Designing a minibinder against a bacterial TolC family protein

The binder covers a long, mostly helical stretch of its target, a bacterial TolC family protein. Along this surface, alanines, valines and isoleucines lie among polar and charged side chains.

Target sequence: MVTPQGIENRLVALSKEVDESHQFLESAEYKYHTAKASYEIAIAQARLSFAGEKFRVQDVQDQALLICKDKYEALNVAEATVKAARANATRIRTQVDIARSIGTSVRASLEM

Starting binder sequence: MSKAEKLFEELEEAWEKVNSEFEMLQKIIDKLEKSAEDGGGPGSFSKTFKLSKELYEILDEAEEQFEALKKLLEELDKL

The predicted pose of the binder on its target:
Amino acid sequence: MVTPQGIENRLVALSKEVDESHQFLESAEYKYHTAKASYEIAIAQARLSFAGEKFRVQDVQDQALLICKDKYEALNVAEATVKAARANATRIRTQVDIARSIGTSVRASLEM
Amino acid sequence: MSKAEKLFEELEEAWEKVNSEFEMLQKIIDKLEKSAEDGGGPGSFSKTFKLSKELYEILDEAEEQFEALKKLLEELDKL
């Protein structure tokens, strides 16, 4: 049975989740930008270690990626985490909208 | 059972399913973060690729559940 008090309890819990989701998203985005910057610096340094040599461009890129594989993996993990954090924030916002619409419908039903 | 009561039941079921998907998502994120912190161990690349694939699969499923939930919200707003 859906009640006005039950909807208010849900909205209070969702309000806490909104705050937590914003903190999670901000942390995930910070970690992503940090991992991206670390990777970009490392890959540039690795490519420069081949400077003055006669290598094909693709061979340099392949060797630089192998040198930086741990940072490349960390970047991929951070990117996946950001996508999940964004989806979670969207979920919570949608659930707030639904709880508000249910509350409106429940109040209208009680007055009829 | 009234039309509104049936719609509320459908909303509750969809709500719980979305919550379940995001609980699984959080568990996979925790495993991914732990794997990245541990780094370099035997099988770490295979484990990380598997977990990332699972994460994206659950994201796709969650998006489908979201669309279903949004359609139920549209029906509720018509009441």

The binder has 79 residues, forming two helices joined by a loop, and all three parts touch the target. Each variant makes its replacements in the best design so far, beginning with this one. Nothing was tested at the bench, so every structure and every effect on binding is a model's prediction.

1. Do E13A and W15E together hurt or help binding? Neither, by prediction. In the binder's first helix, position 13 has no lasting target contact before or after. W15 lies against target R10, L14, Q95 and I98, whereas glutamate reaches only I98. Binder E12 loses its salt bridge to target R10, and binder N19 gains a hydrogen bond to target R91. The contacts do not explain why losing the tryptophan costs so little. The starting design stays.

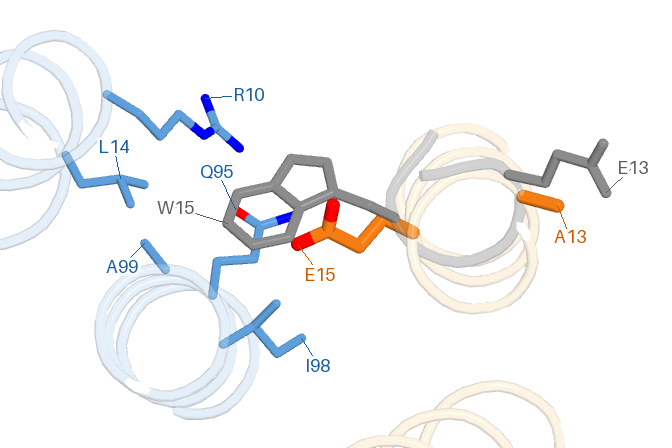
W15E and E13A with target R10, L14, Q95 and I98, showing old side chains in gray, new ones in orange and target residues in blue. These views use one predicted model apiece and draw its polar contacts as dashes; a bond that most other predictions lack is treated as absent in the text.

2. True or false: L73I makes the design a weaker binder? True, it is predicted to be weaker. L73, in the binder's second helix, rests on target I98, and with isoleucine no reliable bound structure emerges. The two side chains are equally large, so branching nearer the backbone may spoil the fit or the helix. Leucine stays.

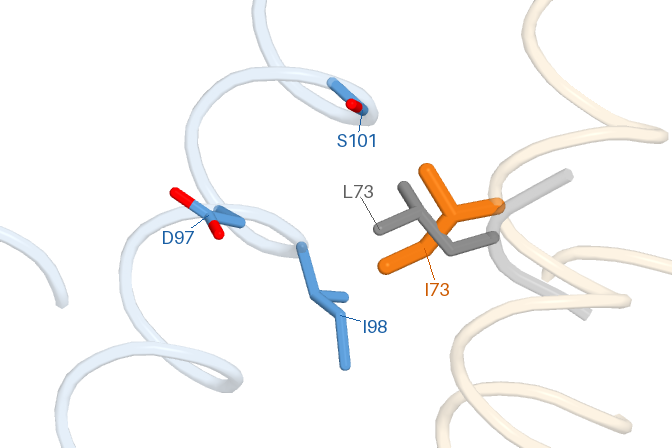
L73I with target D97, I98 and S101.

3. Suppose F8M and N19M are introduced: what happens to binding? Predicted binding decreases. In the binder's first helix, F8 covers target S105 and V106, and N19 hydrogen-bonds to target Q95. The variant cannot be placed on the target with confidence. Methionine offers neither a flat ring nor an amide, and either loss could matter. Both replacements are dropped.

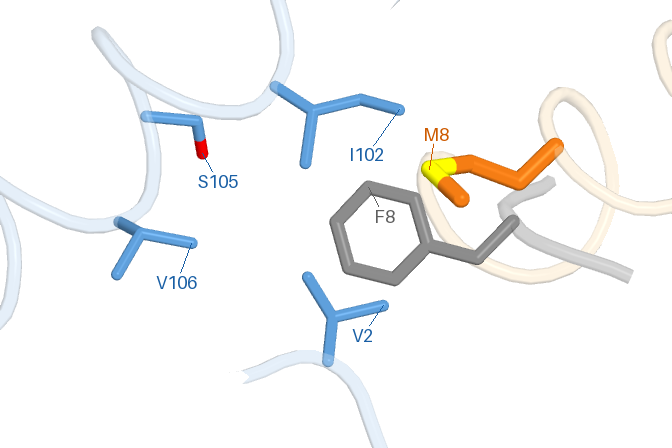
F8M with target V2, I102, S105 and V106.

4. True or false: the variant with Q26M and L32M binds less tightly than the best design so far? False; it is predicted to bind far more tightly. In the binder's first helix, Q26 only grazes target F24, while M26 settles against its ring. M32 keeps leucine's contact with target V77 and extends to A80. Binder L11 also gains contact with target I98, binder L59 with target A84, and binder N19 hydrogen-bonds to target R91. Flexible, nonpolar methionines plausibly cover these hydrophobic patches better, though their separate effects are unknown. Both are carried forward.

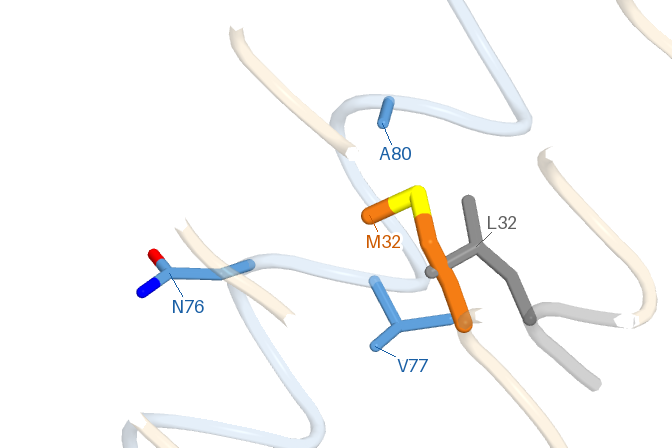
L32M with target N76, V77 and A80.

5. Do F45V and L76Q hurt or help? They hurt predicted binding greatly. F45, in the binder's loop, lies across target K69, Y72 and E73, while L76, near the end of its second helix, meets target S101 and I102. No dependable complex is modelled for the variant. Shrinking the ring and making the leucine polar may loosen both ends of the interface, but either could be responsible. Neither is kept.

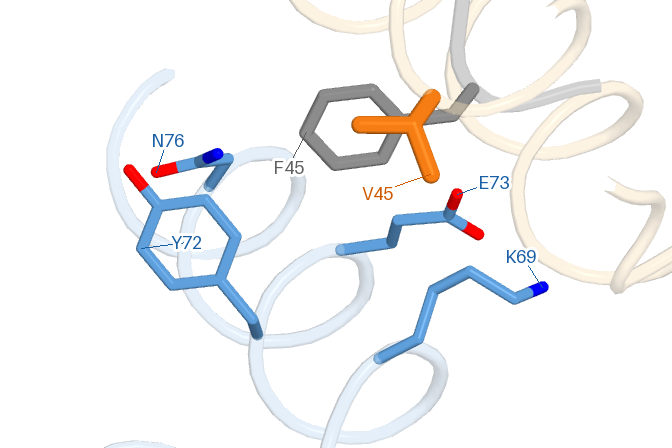
F45V with target K69, Y72, E73 and N76.

6. True or false: F8T with N19T makes a weaker binder? True, modelled binding weakens. Binder F8 now sits against target V2, I102 and V106, whereas threonine only brushes V2. Binder T19 keeps asparagine's hydrogen bond to target Q95 but not the one to R91. Binder M26 gains target N88, while binder L59 and L76 lose target A84 and S101, respectively. The shorter side chains may simply lack reach. The pair is discarded.

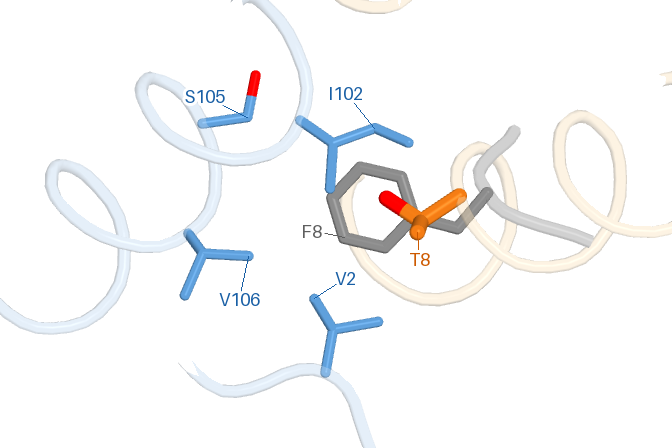
F8T with target V2, I102, S105 and V106.

7. What happens to binding if K70Y is introduced? Predicted binding increases. K70, in the binder's second helix, makes no consistent target contact. Tyrosine lies against target T94 and D97 and hydrogen-bonds to both. A ring tipped with a hydroxyl seems well suited to this polar patch, supplying packing surface and a bonding partner together. K70Y joins the best design so far.

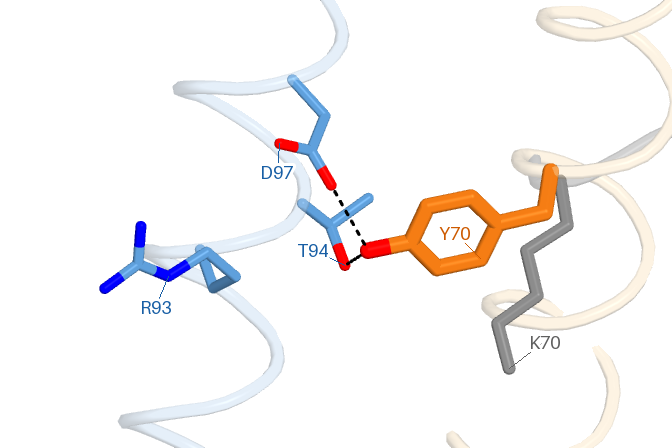
K70Y with target R93, T94 and D97.

8. True or false: the L59M variant binds less tightly than the best design so far? True, far less tightly in the prediction. At this site in the binder's second helix, both side chains touch target K83 and A84. Elsewhere, binder L11, L55 and L69 lose target I98, A80 and T94, respectively, while binder W15 gains target A99. The local contacts do not explain the drop, though methionine may shift how the helices sit. Leucine stays.

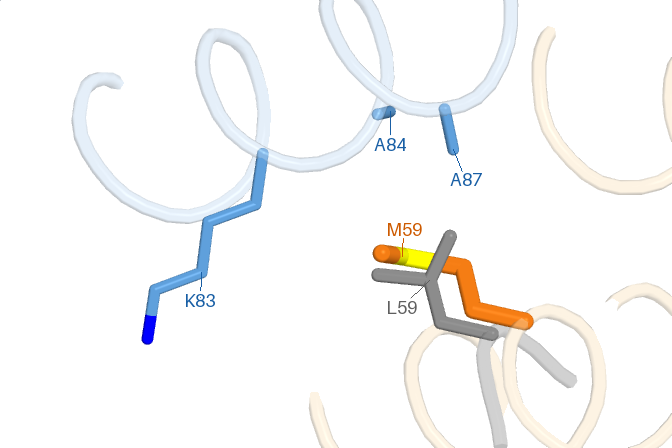
L59M with target K83, A84 and A87.

9. Does L59A hurt or help? It is predicted to hurt severely. Alanine retains target K83 but no longer reaches A84. Binder F8 loses target S105 and V106, and binder E12 loses its salt bridge, despite new contacts from binder I29, G40 and L55. Since both a longer and a shorter side chain fare badly, leucine's particular shape probably helps seat the binder. L59 is retained.

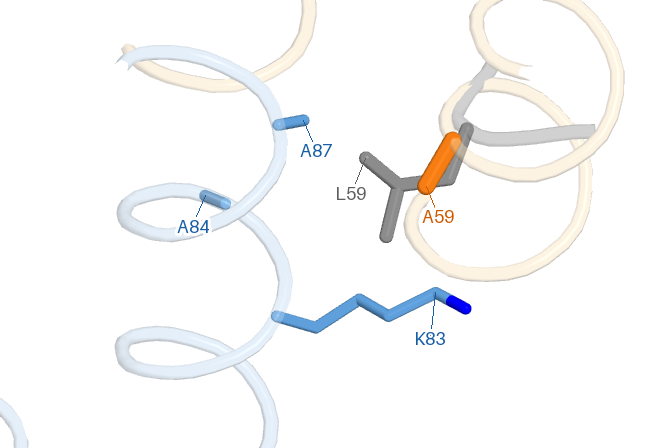
L59A with target K83, A84 and A87.

10. True or false: S44K with L69I makes a weaker binder? False, it is predicted to become stronger. In the binder's loop, S44 hydrogen-bonds to target E73, whereas K44 makes a backbone hydrogen bond with target K69. In its second helix, I69 touches target T94 and I98, just as leucine does. Binder W15, F22 and M32 gain contacts with target Q95, F24 and N76, respectively, while some contacts with target A87 and E73 disappear. The benefit may come from a general resettling, and cannot be assigned to one replacement. Both are carried forward.

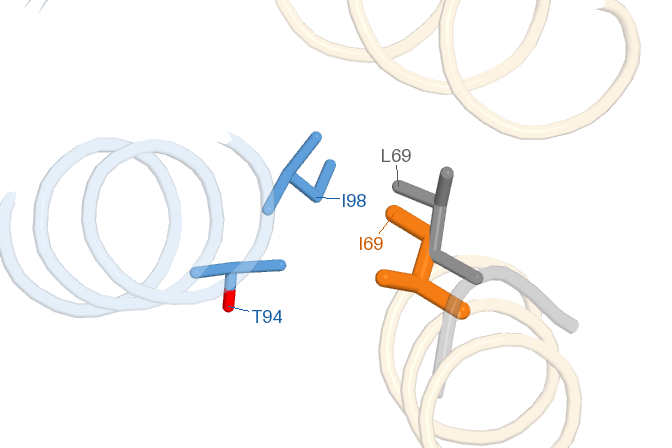
L69I with target T94 and I98.

11. Suppose F22L and F49I go in: what happens to binding? Computed binding falls steeply. F22, in the binder's first helix, nestles against target F24, N88 and R91, and F49, in its second, against target Y72, E73 and N76. The variant yields no trustworthy bound arrangement. Smaller aliphatic side chains may fail to fill the space of one or both rings. Both phenylalanines stay.

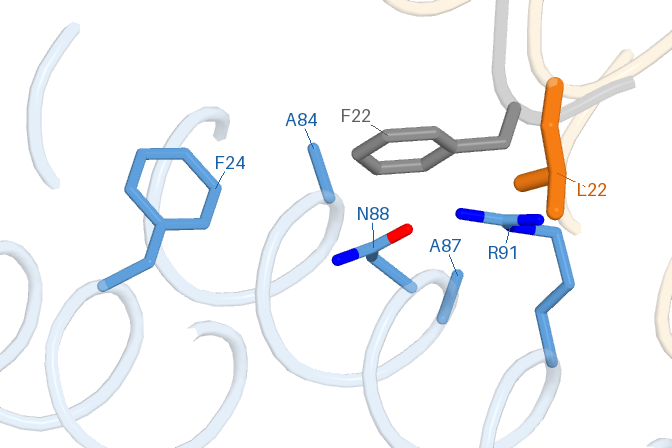
F22L with target F24, A87, N88 and R91.

12. True or false: the variant with N19L and S52Y binds less tightly than the best design so far? True, it is expected to bind much less tightly. Binder N19 hydrogen-bonds to target R91 and Q95, which a leucine side chain cannot do. S52, in the binder's second helix, only skims target N76, and tyrosine might crowd that spot. The variant's placement is too uncertain to check either explanation, and neither replacement is kept.

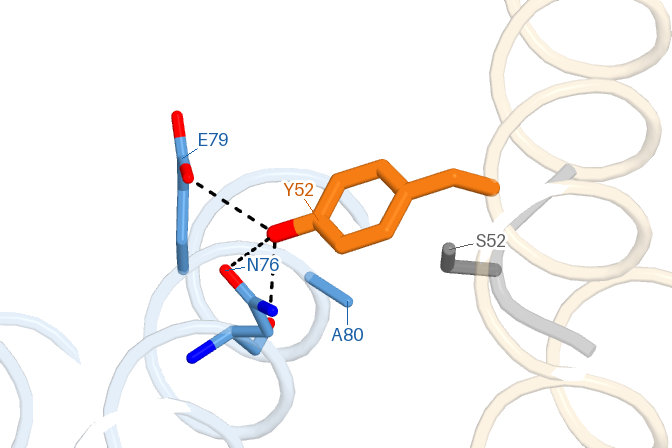
S52Y with target N76, E79 and A80.

13. Do K44D and L73Y hurt or help? They hurt modelled binding by a wide margin. Binder D44 loses the backbone hydrogen bond with target K69. Binder L73 touches target D97 and I98, while tyrosine keeps I98 and trades D97 for packing and a hydrogen bond with target S101. Despite gains elsewhere, binder F8 loses target S105 and V106, and binder L11 loses target I98. The bulky ring may displace the first helix, although the loop replacement could also contribute. Both are dropped.

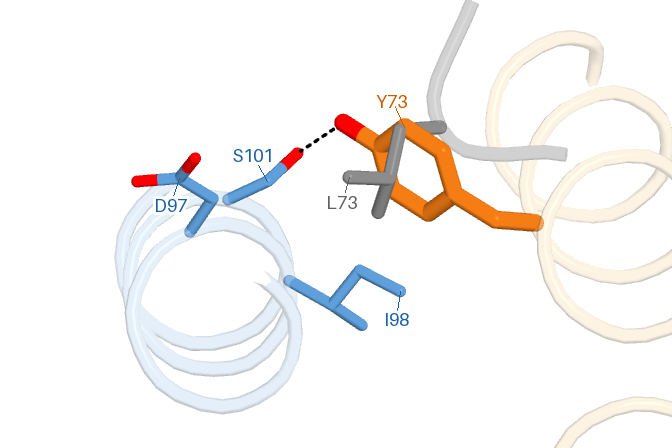
L73Y with target D97, I98 and S101.

14. True or false: E12L makes a weaker binder? False; predicted binding barely shifts. E12, in the binder's first helix, forms a salt bridge with target R10. Leucine instead leans on target R10 and I102, while binder E16, a helical turn away, takes over the salt bridge. That handover may explain the even result. The best design so far keeps E12.

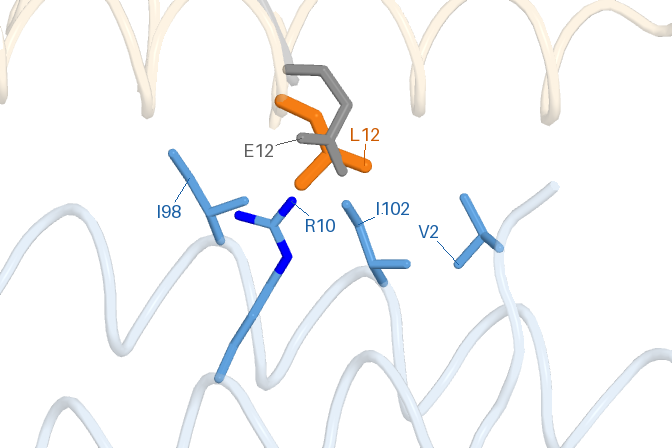
E12L with target V2, R10, I98 and I102.

15. What happens to binding with Y56K? Predicted binding stays about where it is. Y56, in the binder's second helix, lies over target A80 and K83, whereas lysine finds no stable partner. Binder I29 moves from target T81 to A80, binder M32 loses target N76 and V77, and binder K44 nears the like charge of target K69. These mostly unpromising changes do not account for the outcome. Y56 stays.

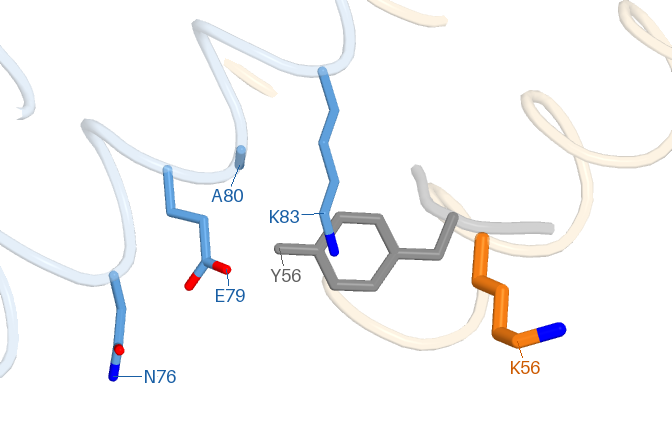
Y56K with target N76, E79, A80 and K83.

16. True or false: the F49Y variant binds less tightly than the best design so far? False; computed binding is roughly equal. Binder F49 presses against target Y72, E73 and N76, while tyrosine only lightly meets Y72 and N76. Neighboring binder T48 gives up a backbone hydrogen bond with target N76 and contact with V77, but gains packing and a hydrogen bond with target E73, which may compensate. F49 stays.

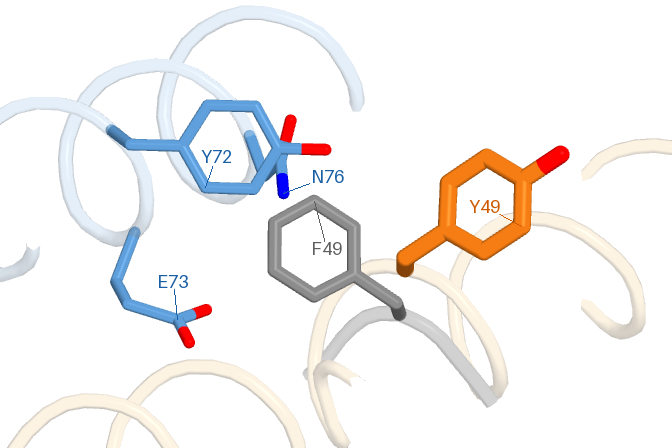
F49Y with target Y72, E73 and N76.

17. Do L11Y and I29G hurt or help? They hurt predicted binding heavily. In the binder's first helix, L11 fits against target I98 and I102, and I29 against target T81. No convincing complex is found for the variant. Tyrosine may be too large for its site, while glycine removes a side chain and tends to destabilize helices. Neither is adopted.

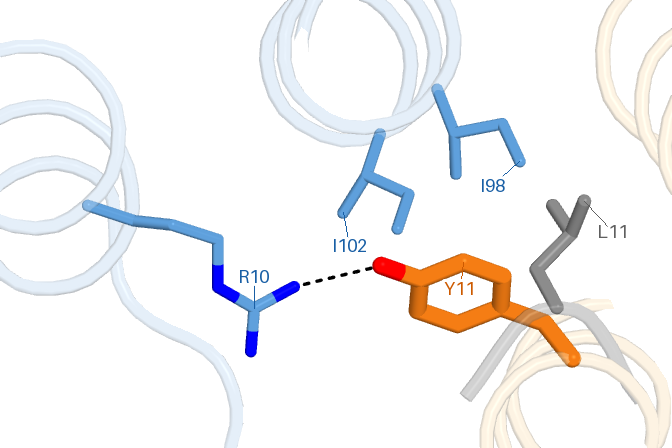
L11Y with target R10, I98 and I102.

The best design overall carries Q26M, L32M, S44K, L69I and K70Y. It is predicted to bind far better than the starting design, and its interface is modelled with confidence.

Final binder sequence: MSKAEKLFEELEEAWEKVNSEFEMLMKIIDKMEKSAEDGGGPGKFSKTFKLSKELYEILDEAEEQFEAIYKLLEELDKL

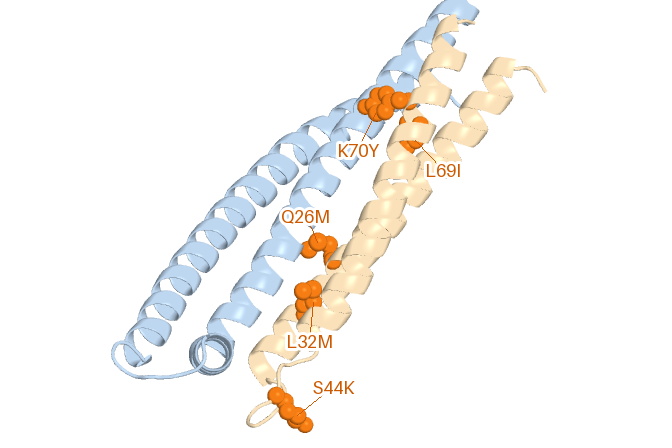
The final complex, with the target in pale blue, the binder in pale orange and the side chains that differ from the start as orange spheres.

Against this target, the predictions favor a long, closely fitted hydrophobic face. Binder F8, L11, I69, L73 and L76 cover the target from T94 to V106. Binder F22 and M26 meet target F24, binder M32 covers target V77 and A80, and binder F45 and F49 lie around target Y72 and E73. Methionines at binder positions 26 and 32 are favored as a pair, as are K44 and I69. Polar groups appear useful where they have partners, most clearly binder Y70 beside target D97, and possibly binder N19 beside target R91 and Q95.

The predictions also favor keeping leucine at binder positions 59 and 73, where even similar side chains do worse. They argue against the paired replacements that remove the binder's ring at 8, 22, 45 or 49, or add bulk at 11 or 52, although no single position in those pairs can be blamed. There is more freedom at binder positions 12, 13, 15 and 56, and position 49 accepts tyrosine with little change in predicted binding.